Nanobody variants against competence protein ComFB

The nanobody covered a mostly helical surface of competence protein ComFB from unclassified Spirochaetota, where leucines and methionines lay alongside charged side chains. All structures and outcomes here were computed, and none was tested by experiment.

Target sequence: MGLEDKYDLEKLRNRTMELVLKKIEKLMEERDDFCKCENCILDLVAYTLNHVKPFYMTSLLGPLDGGKKEKRIELEIDLAIKGGLKRIKEHPHHEDNKNISKYD

Starting nanobody: QWQLVESGGGLVQAGGSLRLSCTASGFTGEPILMGWYRQTAGNEREWVAFILLLGTAGYADSVKGRFTISRDNAKNTVYLQMNSLKPEDTAVYYCAATQLIREWGEYQVIRYWGQGTPVTVSS

Backbone model:
């Protein structure tokens, strides 16, 4: 019997994932210098998440440190996104390149 | 367990419209994106559109300006509005949901598929 059988895990939020998705969606709205097909965007999201630490929180606690930890995570995300953009420019994952990806 | 239930396919004349729906349920976490693919006999599946959690969408060039993807988070439902349909849009349309699952310290992409809903556009 696991924790998800006893507790409502929907209250547990991965704040890093939320920030990454928000930043990448904003990037897609603001810039046109990278491929926005589904596979390239998935590669960017996965790369970014794999280069930043997860940070879980509940909605009840909020940012007790005045947002200092969240600001640090945002800086790490920005750096990871730069790396991810370079990766998808050098190794695009369009339909013709789908054999390069190890993702399901 | 998880389900992706598609509806809205059918027969329509060229120039007409259809609206596909896909309702997701039973996932342990919210998929980071949902989308649509299509497949004709003897061909590989073709990506059509996707929508991210906050509503940002992407489209294949062949459908830009004619198709619109949207989501209703309260119903866990994604829609594909298909306008100005052409005979070459005839296909089985599949809903897809994508999750990120953390294994061995890394996020892995897992994609789940619906059963498909056939669309036929007659000339």
């Amino acid at each position: 019997m696991g924790l998800e059988d006893k507790y409502d895990l929907e209250k547990l939020r991965n704040r890093t994932m939320e920030l990454v998705l928000k930043k990448i969606e904003k990037l897609m709205e603001e810039r046109d210098d990278f491929c926005k097909c589904e596979n390239c965007i998935l590669d960017l999201v996965a790369y970014t998440l794999n280069h930043v630490k997860p940070f879980y929180m509940t909605s009840l606690l909020g940012p007790l440190d005045g947002g200092k930890k969240e600001k640090r995570i945002e800086l790490e995300i920005d750096l990871a996104i730069k790396g991810g953009l370079k990766r998808i420019k050098e190794h695009p994952h369009h339909e013709d390149n789908k054999n390069i990806s190890k993702y399901d | 367990q998880w389900q992706l239930v598609e509806s809205g396919g059918g027969l329509v004349q060229a120039g007409g419209s259809l609206r596909l729906s896909c309702t997701a349920s039973g996932f342990t976490g919210e998929p980071i994106l949902m989308g649509w693919y299509r497949q004709t006999a003897g061909n590989e599946r073709e990506w059509v559109a996707f929508i991210l959690l906050l509503g940002t969408a992407g489209y294949a060039d062949s459908v830009k300006g004619r198709f619109t993807i949207s989501r209703d988070n309260a119903k866990n439902t994604v829609y594909l509005q298909m306008n100005s349909l052409k005979p070459e849009d005839t296909a089985v349309y599949y809903c897809a949901a994508t999750q990120l699952i953390r294994e061995w310290g890394e996020y892995q992409v897992i994609r789940y598929w619906g059963q498909g809903t056939p669309v036929t556009v007659s000339s």

Numbering runs sequentially along each chain, without an antibody scheme. At the start, the nanobody's CDR2 lay against target L21, K22, E25 and M28, its CDR1 and framework met target E38, and its CDR3 reached target M17, L42, L49 and N50. Each variant was made from the current lead, initially the starting nanobody, and its substitutions were kept only if it improved on that lead.

The first variant changed three CDR3 residues: T to N at position 98, L to V at position 100 and V to I at position 109. T98 had rested on target L42 and L100 on target M17, while V109 only grazed target L42 and A46. The predicted effect was positive, and this became the current lead. I109 packed against target L42, V45 and A46, V100 touched target M17 and L49, and N98 stayed on target L42. Fuller coverage of this nonpolar patch may have helped, though no substitution was tested alone.

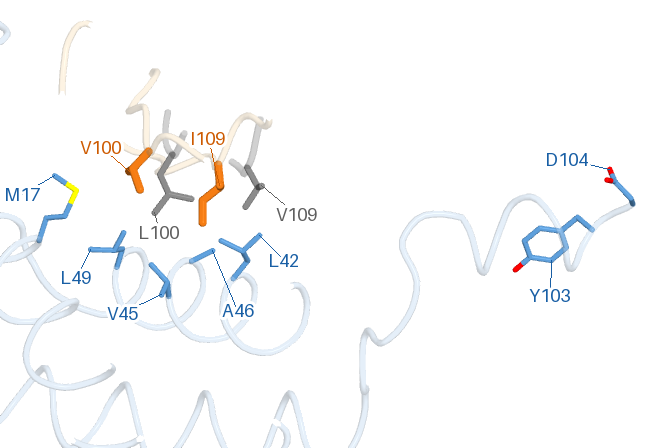
V to I at position 109 and L to V at position 100 near target M17, L42, V45, A46 and L49, with old side chains gray, new ones orange and target residues blue. Only one of the repeated predictions is pictured each time, with dashes for its possible hydrogen bonds; the discussion ignores those that don't recur across predictions.

Next came V to A at position 100 and E to R at position 106. V100 had contacted target M17 and L49, and E106 had just brushed target N50. The pair had a positive predicted effect and was carried forward. R106 formed a salt bridge with target D104, while A100 made only faint contact and binder Y107 regained a contact with target M17. The new charge pair may have outweighed the lost packing.

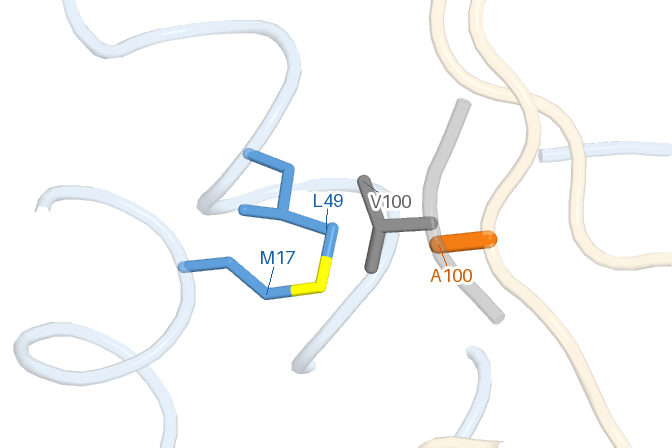
V to A at position 100, with target M17 and L49.

Another variant combined L to K at position 54, Y to S at position 107 and I to Y at position 109. L54 had lain against target K22 and E25, Y107 against target M17, L49 and N50, and I109 against target L42 and A46. The predicted effect was strongly negative. The nanobody could not be placed reliably, so the damage could not be traced to one site.

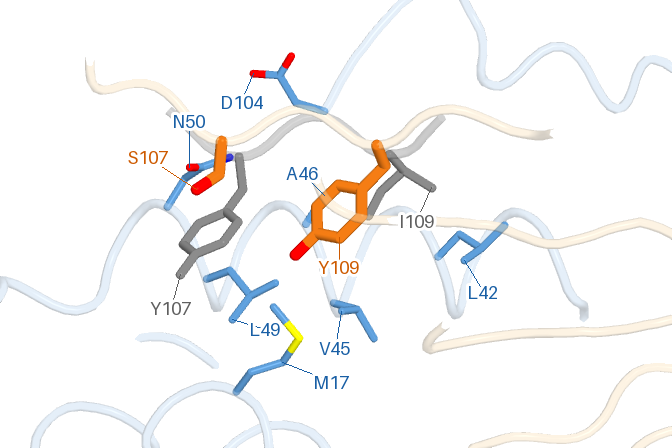
Y to S at position 107 and I to Y at position 109, laid onto the earlier pose near target M17, L42, A46, L49 and N50.

L to H at position 33 was paired with R to W at position 102. L33, in CDR1, had packed against target E38 and L42, whereas R102, in CDR3, had no lasting contact. A large negative effect was predicted, with no dependable binding geometry. A polar ring may fit poorly beside target L42, but the tryptophan could also have contributed.

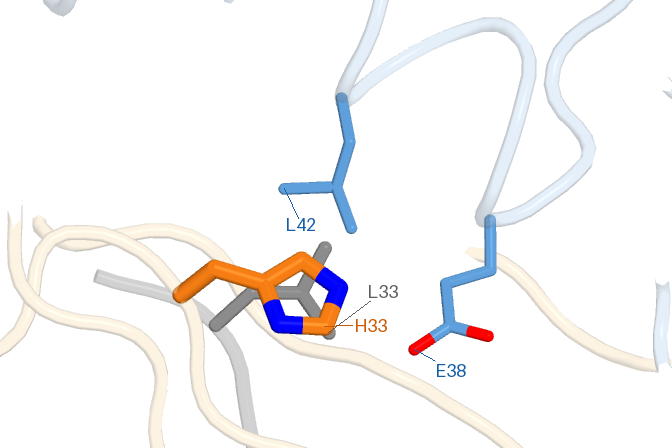
L to H at position 33, with target E38 and L42.

T to V at position 56 replaced a CDR2 threonine that touched target E25 and M28 and hydrogen-bonded to E25 through both side chain and backbone. The predicted effect was neutral. Valine kept the backbone bond and the packing and also reached target E29, suggesting that the hydroxyl was dispensable or its loss was offset.

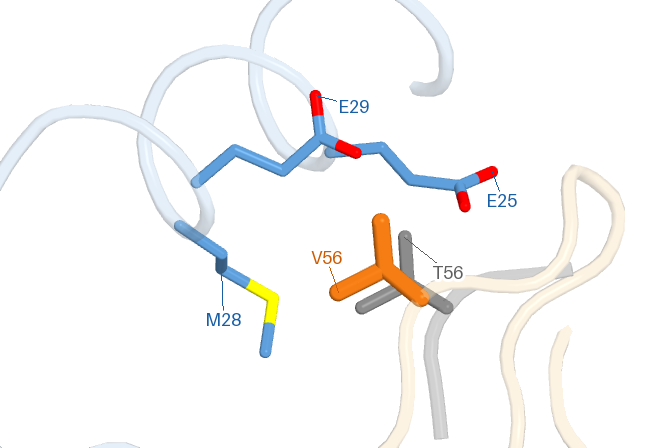
T to V at position 56, with target E25, M28 and E29.

R to Q at position 102 altered a residue with no consistent partner on the target. The prediction was essentially unchanged. Glutamine hydrogen-bonded to target R13, but such a bond may gain little over bonding to water.

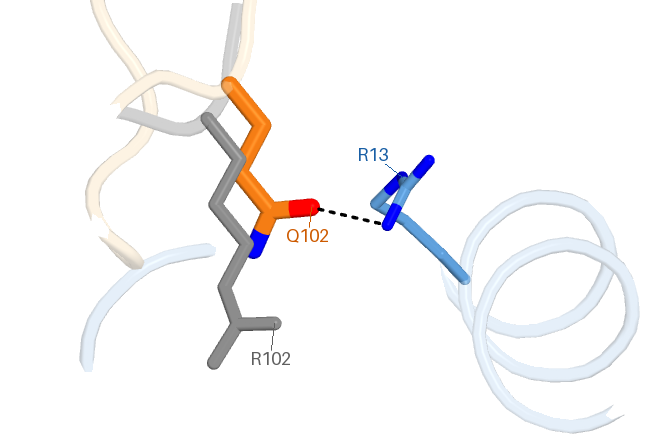
R to Q at position 102, with target R13.

R to D at position 111 reversed a charge in CDR3. The arginine had formed a salt bridge with target E38, hydrogen-bonded to target N39 and leaned on target I100. Here the predicted effect was strongly negative, and no credible complex emerged. Aspartate probably replaced attraction to target E38 with repulsion, besides being much shorter.

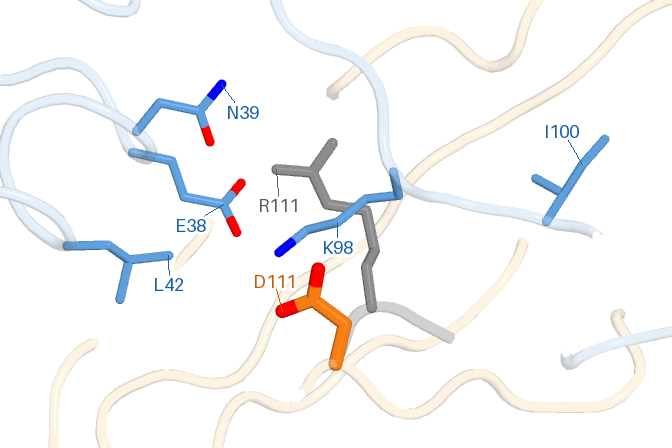
R to D at position 111, with target E38, N39 and I100.

The next variant carried L to V at position 52, T to Y at position 56 and I to L at position 109. L52 had touched target E25, M28 and I41, T56 had hydrogen-bonded to target E25, and I109 had covered target L42 and A46. Together they had a negative predicted effect. V52 reached only target E25, Y56 gave up the side-chain bond while reaching target K36, and L109 kept the same partners. Lost nonpolar packing at position 52 was one plausible cause.

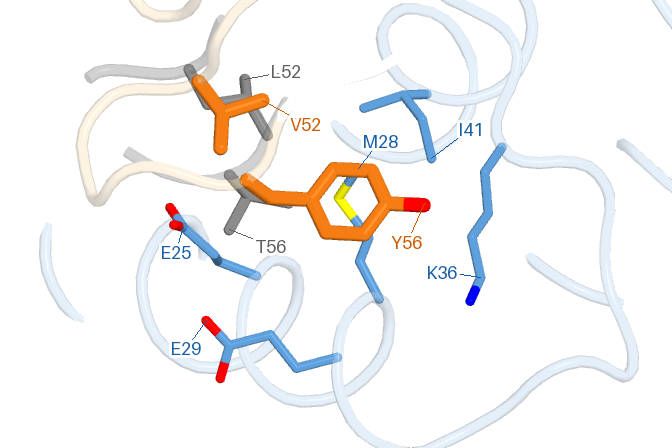
T to Y at position 56 and L to V at position 52, with target E25, M28, K36 and I41.

I to L at position 32, L to Y at position 33 and G to N at position 55 were then made together. I32 had sat on target L21 and L33 on target E38 and L42, while G55 made a backbone hydrogen bond to target E25. The predicted effect was large and negative, leaving the nanobody's position uncertain. Tyrosine may have been too bulky, or the CDR2 turn may have needed glycine's flexibility.

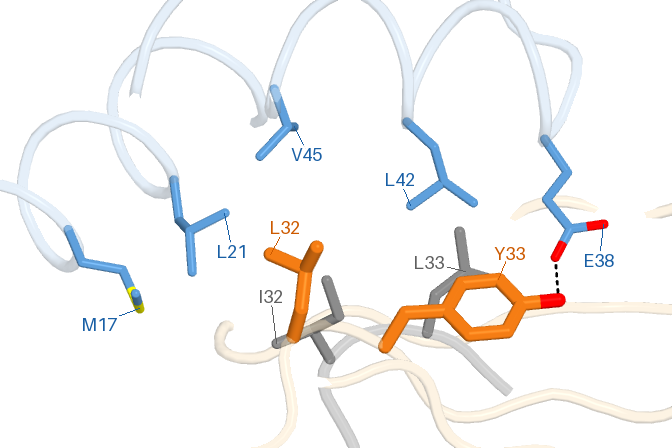
I to L at position 32 and L to Y at position 33, with target L21, E38 and L42.

L to P at position 33 came with L to I at position 54 and R to Q at position 102. L33 had contacted target E38 and L42, L54 target K22 and E25, and R102 nothing consistently. This set had a strongly negative predicted effect and gave no reliable placement. Since Q102 alone had been neutral, suspicion fell on proline's backbone constraint or isoleucine's different branching.

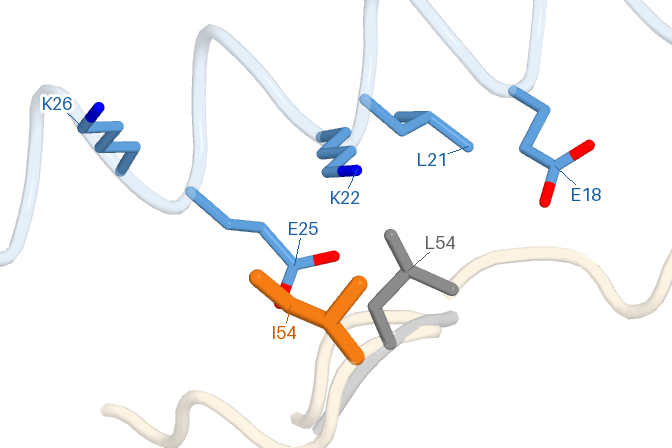
L to I at position 54, laid onto the earlier pose near target L21, K22 and E25.

I to Q at position 32 and N to P at position 98 changed residues lying on target L21 and L42, respectively. The predicted effect was strongly negative. Both new residues kept those partners, but the nanobody shifted and its L52 lost target I41. A polar amide against leucine, or a proline distorting the base of CDR3, could have been responsible.

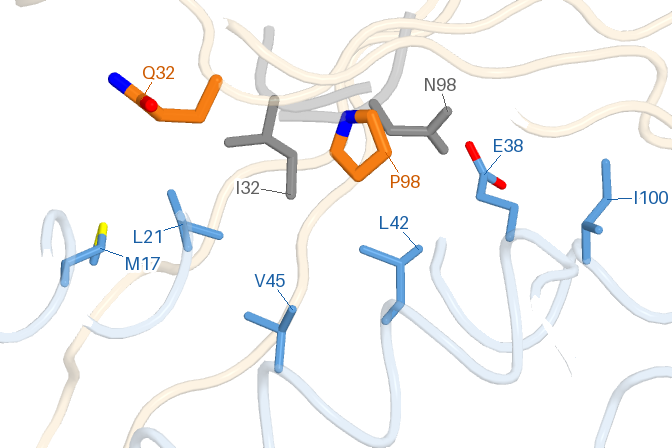
I to Q at position 32 and N to P at position 98, with target L21 and L42.

F to N at position 50 replaced a CDR2 ring that lay against target M28, C37, E38 and I41. A negative effect was predicted. The nanobody moved, the asparagine hydrogen-bonded to target E38 and Y103, and binder Y37 and W47 stopped packing against target E38. The new polar bonds apparently did not make up for the ring's broad contact.

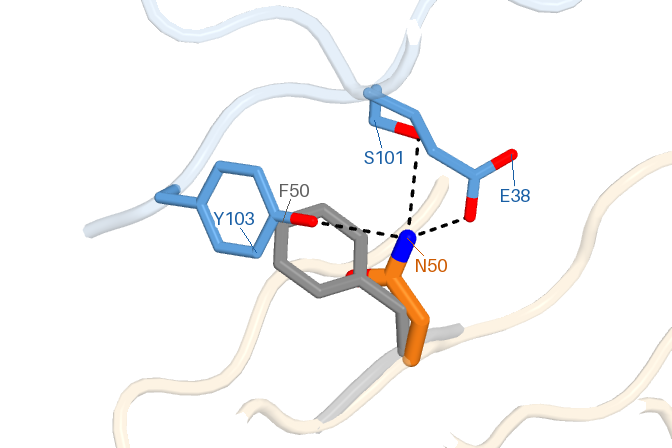
F to N at position 50 near target E38 and Y103, with the old binder laid onto the new pose.

A further variant joined L to F at position 53, N to S at position 98 and A to V at position 100. L53 had skimmed target L21 and E25, N98 had rested on target L42, and A100 had lightly met target M17 and L49. The predicted effect was neutral. V100 packed more fully on target M17 and L49, S98 kept target L42, and F53 hardly reached target E25. The contacts did not explain why the added packing brought no gain.

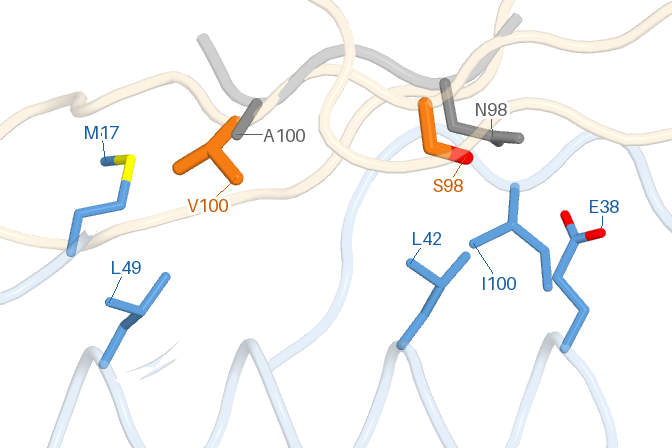
N to S at position 98 and A to V at position 100, with target M17, L42 and L49.

L to Q at position 54 was combined with R to F at position 111. L54 had packed on target K22 and E25, and R111 had paired with target E38. The outcome was a large negative predicted effect, with no trustworthy arrangement of the chains. Losing the salt bridge would fit the earlier aspartate result, although glutamine may have added to the cost.

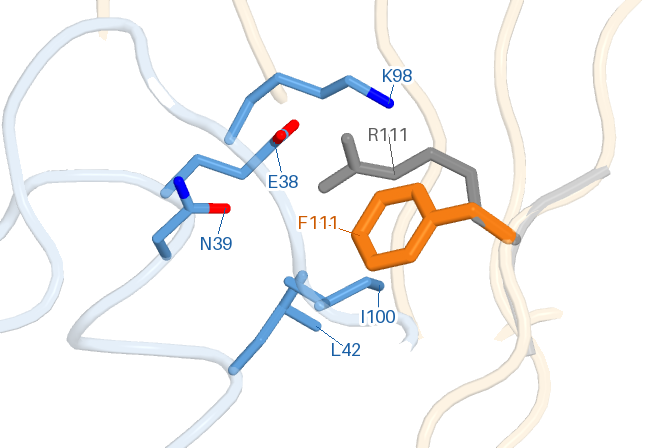
R to F at position 111, laid onto the earlier pose near target E38, N39 and I100.

Y to K at position 107 exchanged a tyrosine that covered target M17, L49 and N50 and made a backbone hydrogen bond to that asparagine. On its own, this had a strongly negative predicted effect, and the complex was poorly defined. A flexible, charged chain probably could not replace a flat ring on this largely nonpolar patch.

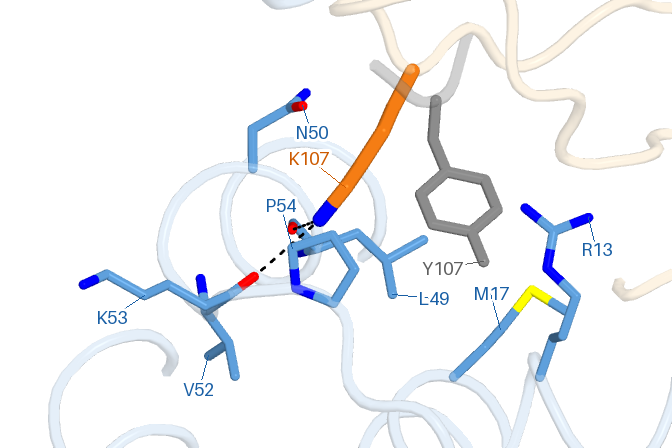
Y to K at position 107, with target R13, M17, L49 and N50.

L to F at position 54 changed the leucine lying on target K22 and E25. The predicted effect was positive, making this the current lead. F54 kept those contacts and the backbone bond to target E25 and added target E18 and L21, while binder L53 gained its own backbone bond to target E25. The ring likely covered more of the helix, including the nonpolar stems of its charged side chains.

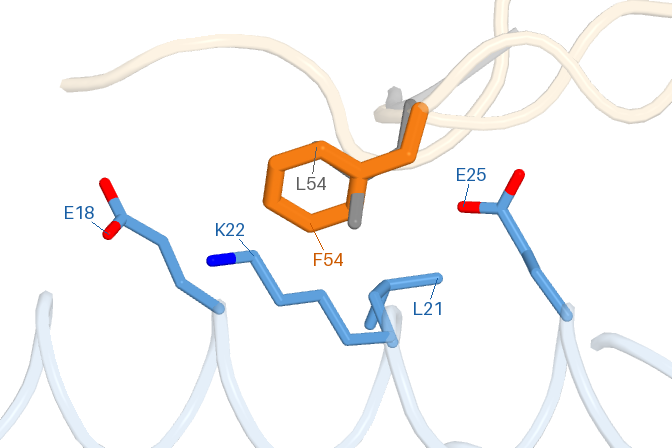
L to F at position 54, with target E18, L21, K22 and E25.

F to V at position 50 was tried with R to H at position 106. In the current lead, F50 touched target M28 and E38, and R106 touched target N50. Their predicted effect was negative. The nanobody shifted, with V50 losing target M28 while H106 stayed on target N50. As with asparagine, a smaller residue at binder position 50 may have left the site underfilled.

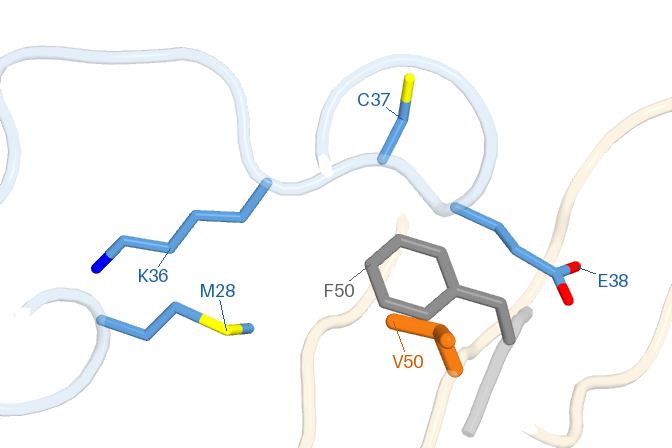
F to V at position 50, with target M28, C37 and E38.

F to D at position 54, R to K at position 102 and Y to D at position 107 followed. F54 had spanned target E18, L21, K22 and E25, R102 now lay near the like-charged target R13, and Y107 had met target L49 and N50. The predicted effect was strongly negative, and no reliable contacts could be read. Removing two rings and placing an acid near target E18 and E25 were likely causes.

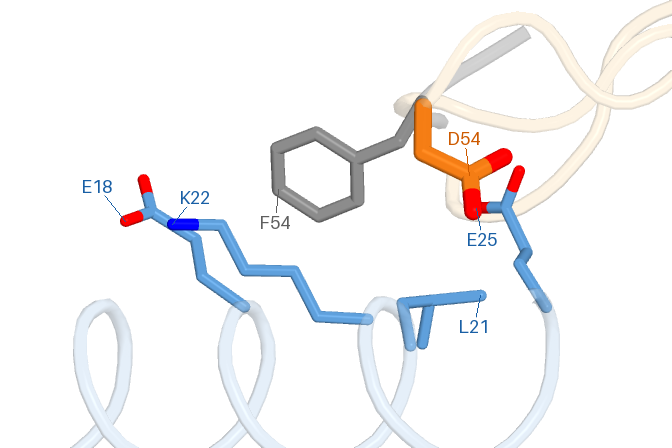
F to D at position 54, laid onto the earlier pose near target E18, L21, K22 and E25.

Y to N at position 59 changed a CDR2 residue that made no persistent contact with the target. No appreciable effect was predicted. Asparagine also found no partner, suggesting that the position lay outside the working interface.

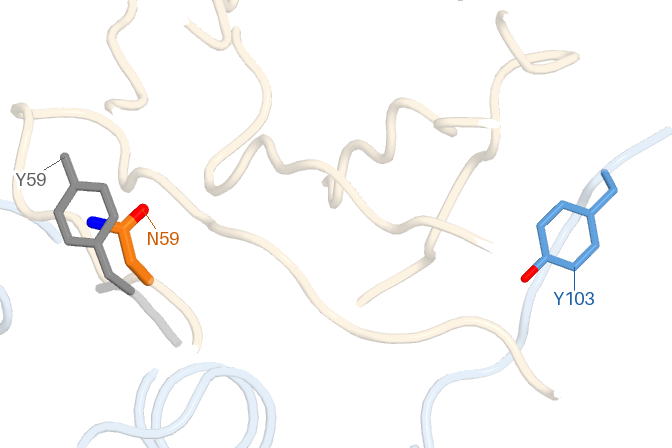
Y to N at position 59, with target Y103.

The best design overall was the lead that gained L to F at position 54. Relative to the start, it also carried T to N at position 98, L to A at position 100, E to R at position 106 and V to I at position 109. Their combined predicted effect was strongly positive, and the interface was modelled with confidence.

Final nanobody: QWQLVESGGGLVQAGGSLRLSCTASGFTGEPILMGWYRQTAGNEREWVAFILLFGTAGYADSVKGRFTISRDNAKNTVYLQMNSLKPEDTAVYYCAANQAIREWGRYQIIRYWGQGTPVTVSS

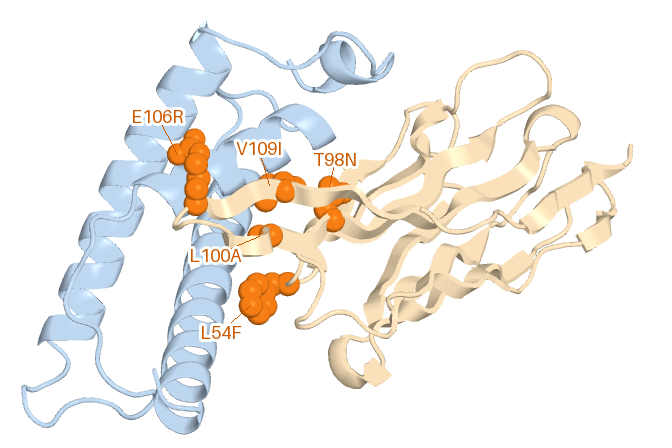
The whole final complex, with the target pale blue, the binder pale orange and side chains that differ from the start as orange spheres.

Against this surface, the predictions favored broad nonpolar packing with polar partners for two target glutamates. The clearest preferences in the binder were arginine at 111 facing target E38, tyrosine at 107 over target L49 and N50, phenylalanine at 50 against target M28 and E38, and phenylalanine at 54 along the helix from target E18 to E25. Hydrogen bonds from the CDR2 backbone to target E25 and from binder Y37 to target E38 completed the modelled interface.

Binder I32, L33, L52, G55, N98, A100, R106 and I109 were supported only by combined substitutions, while positions 53, 56, 59, 98, 100 and 102 tolerated some change. The predictions argued against an acid facing target E38 and against trading the interface rings for small or charged residues. Less certainly, they disfavored proline at binder positions 33 and 98 and polar rings at 33.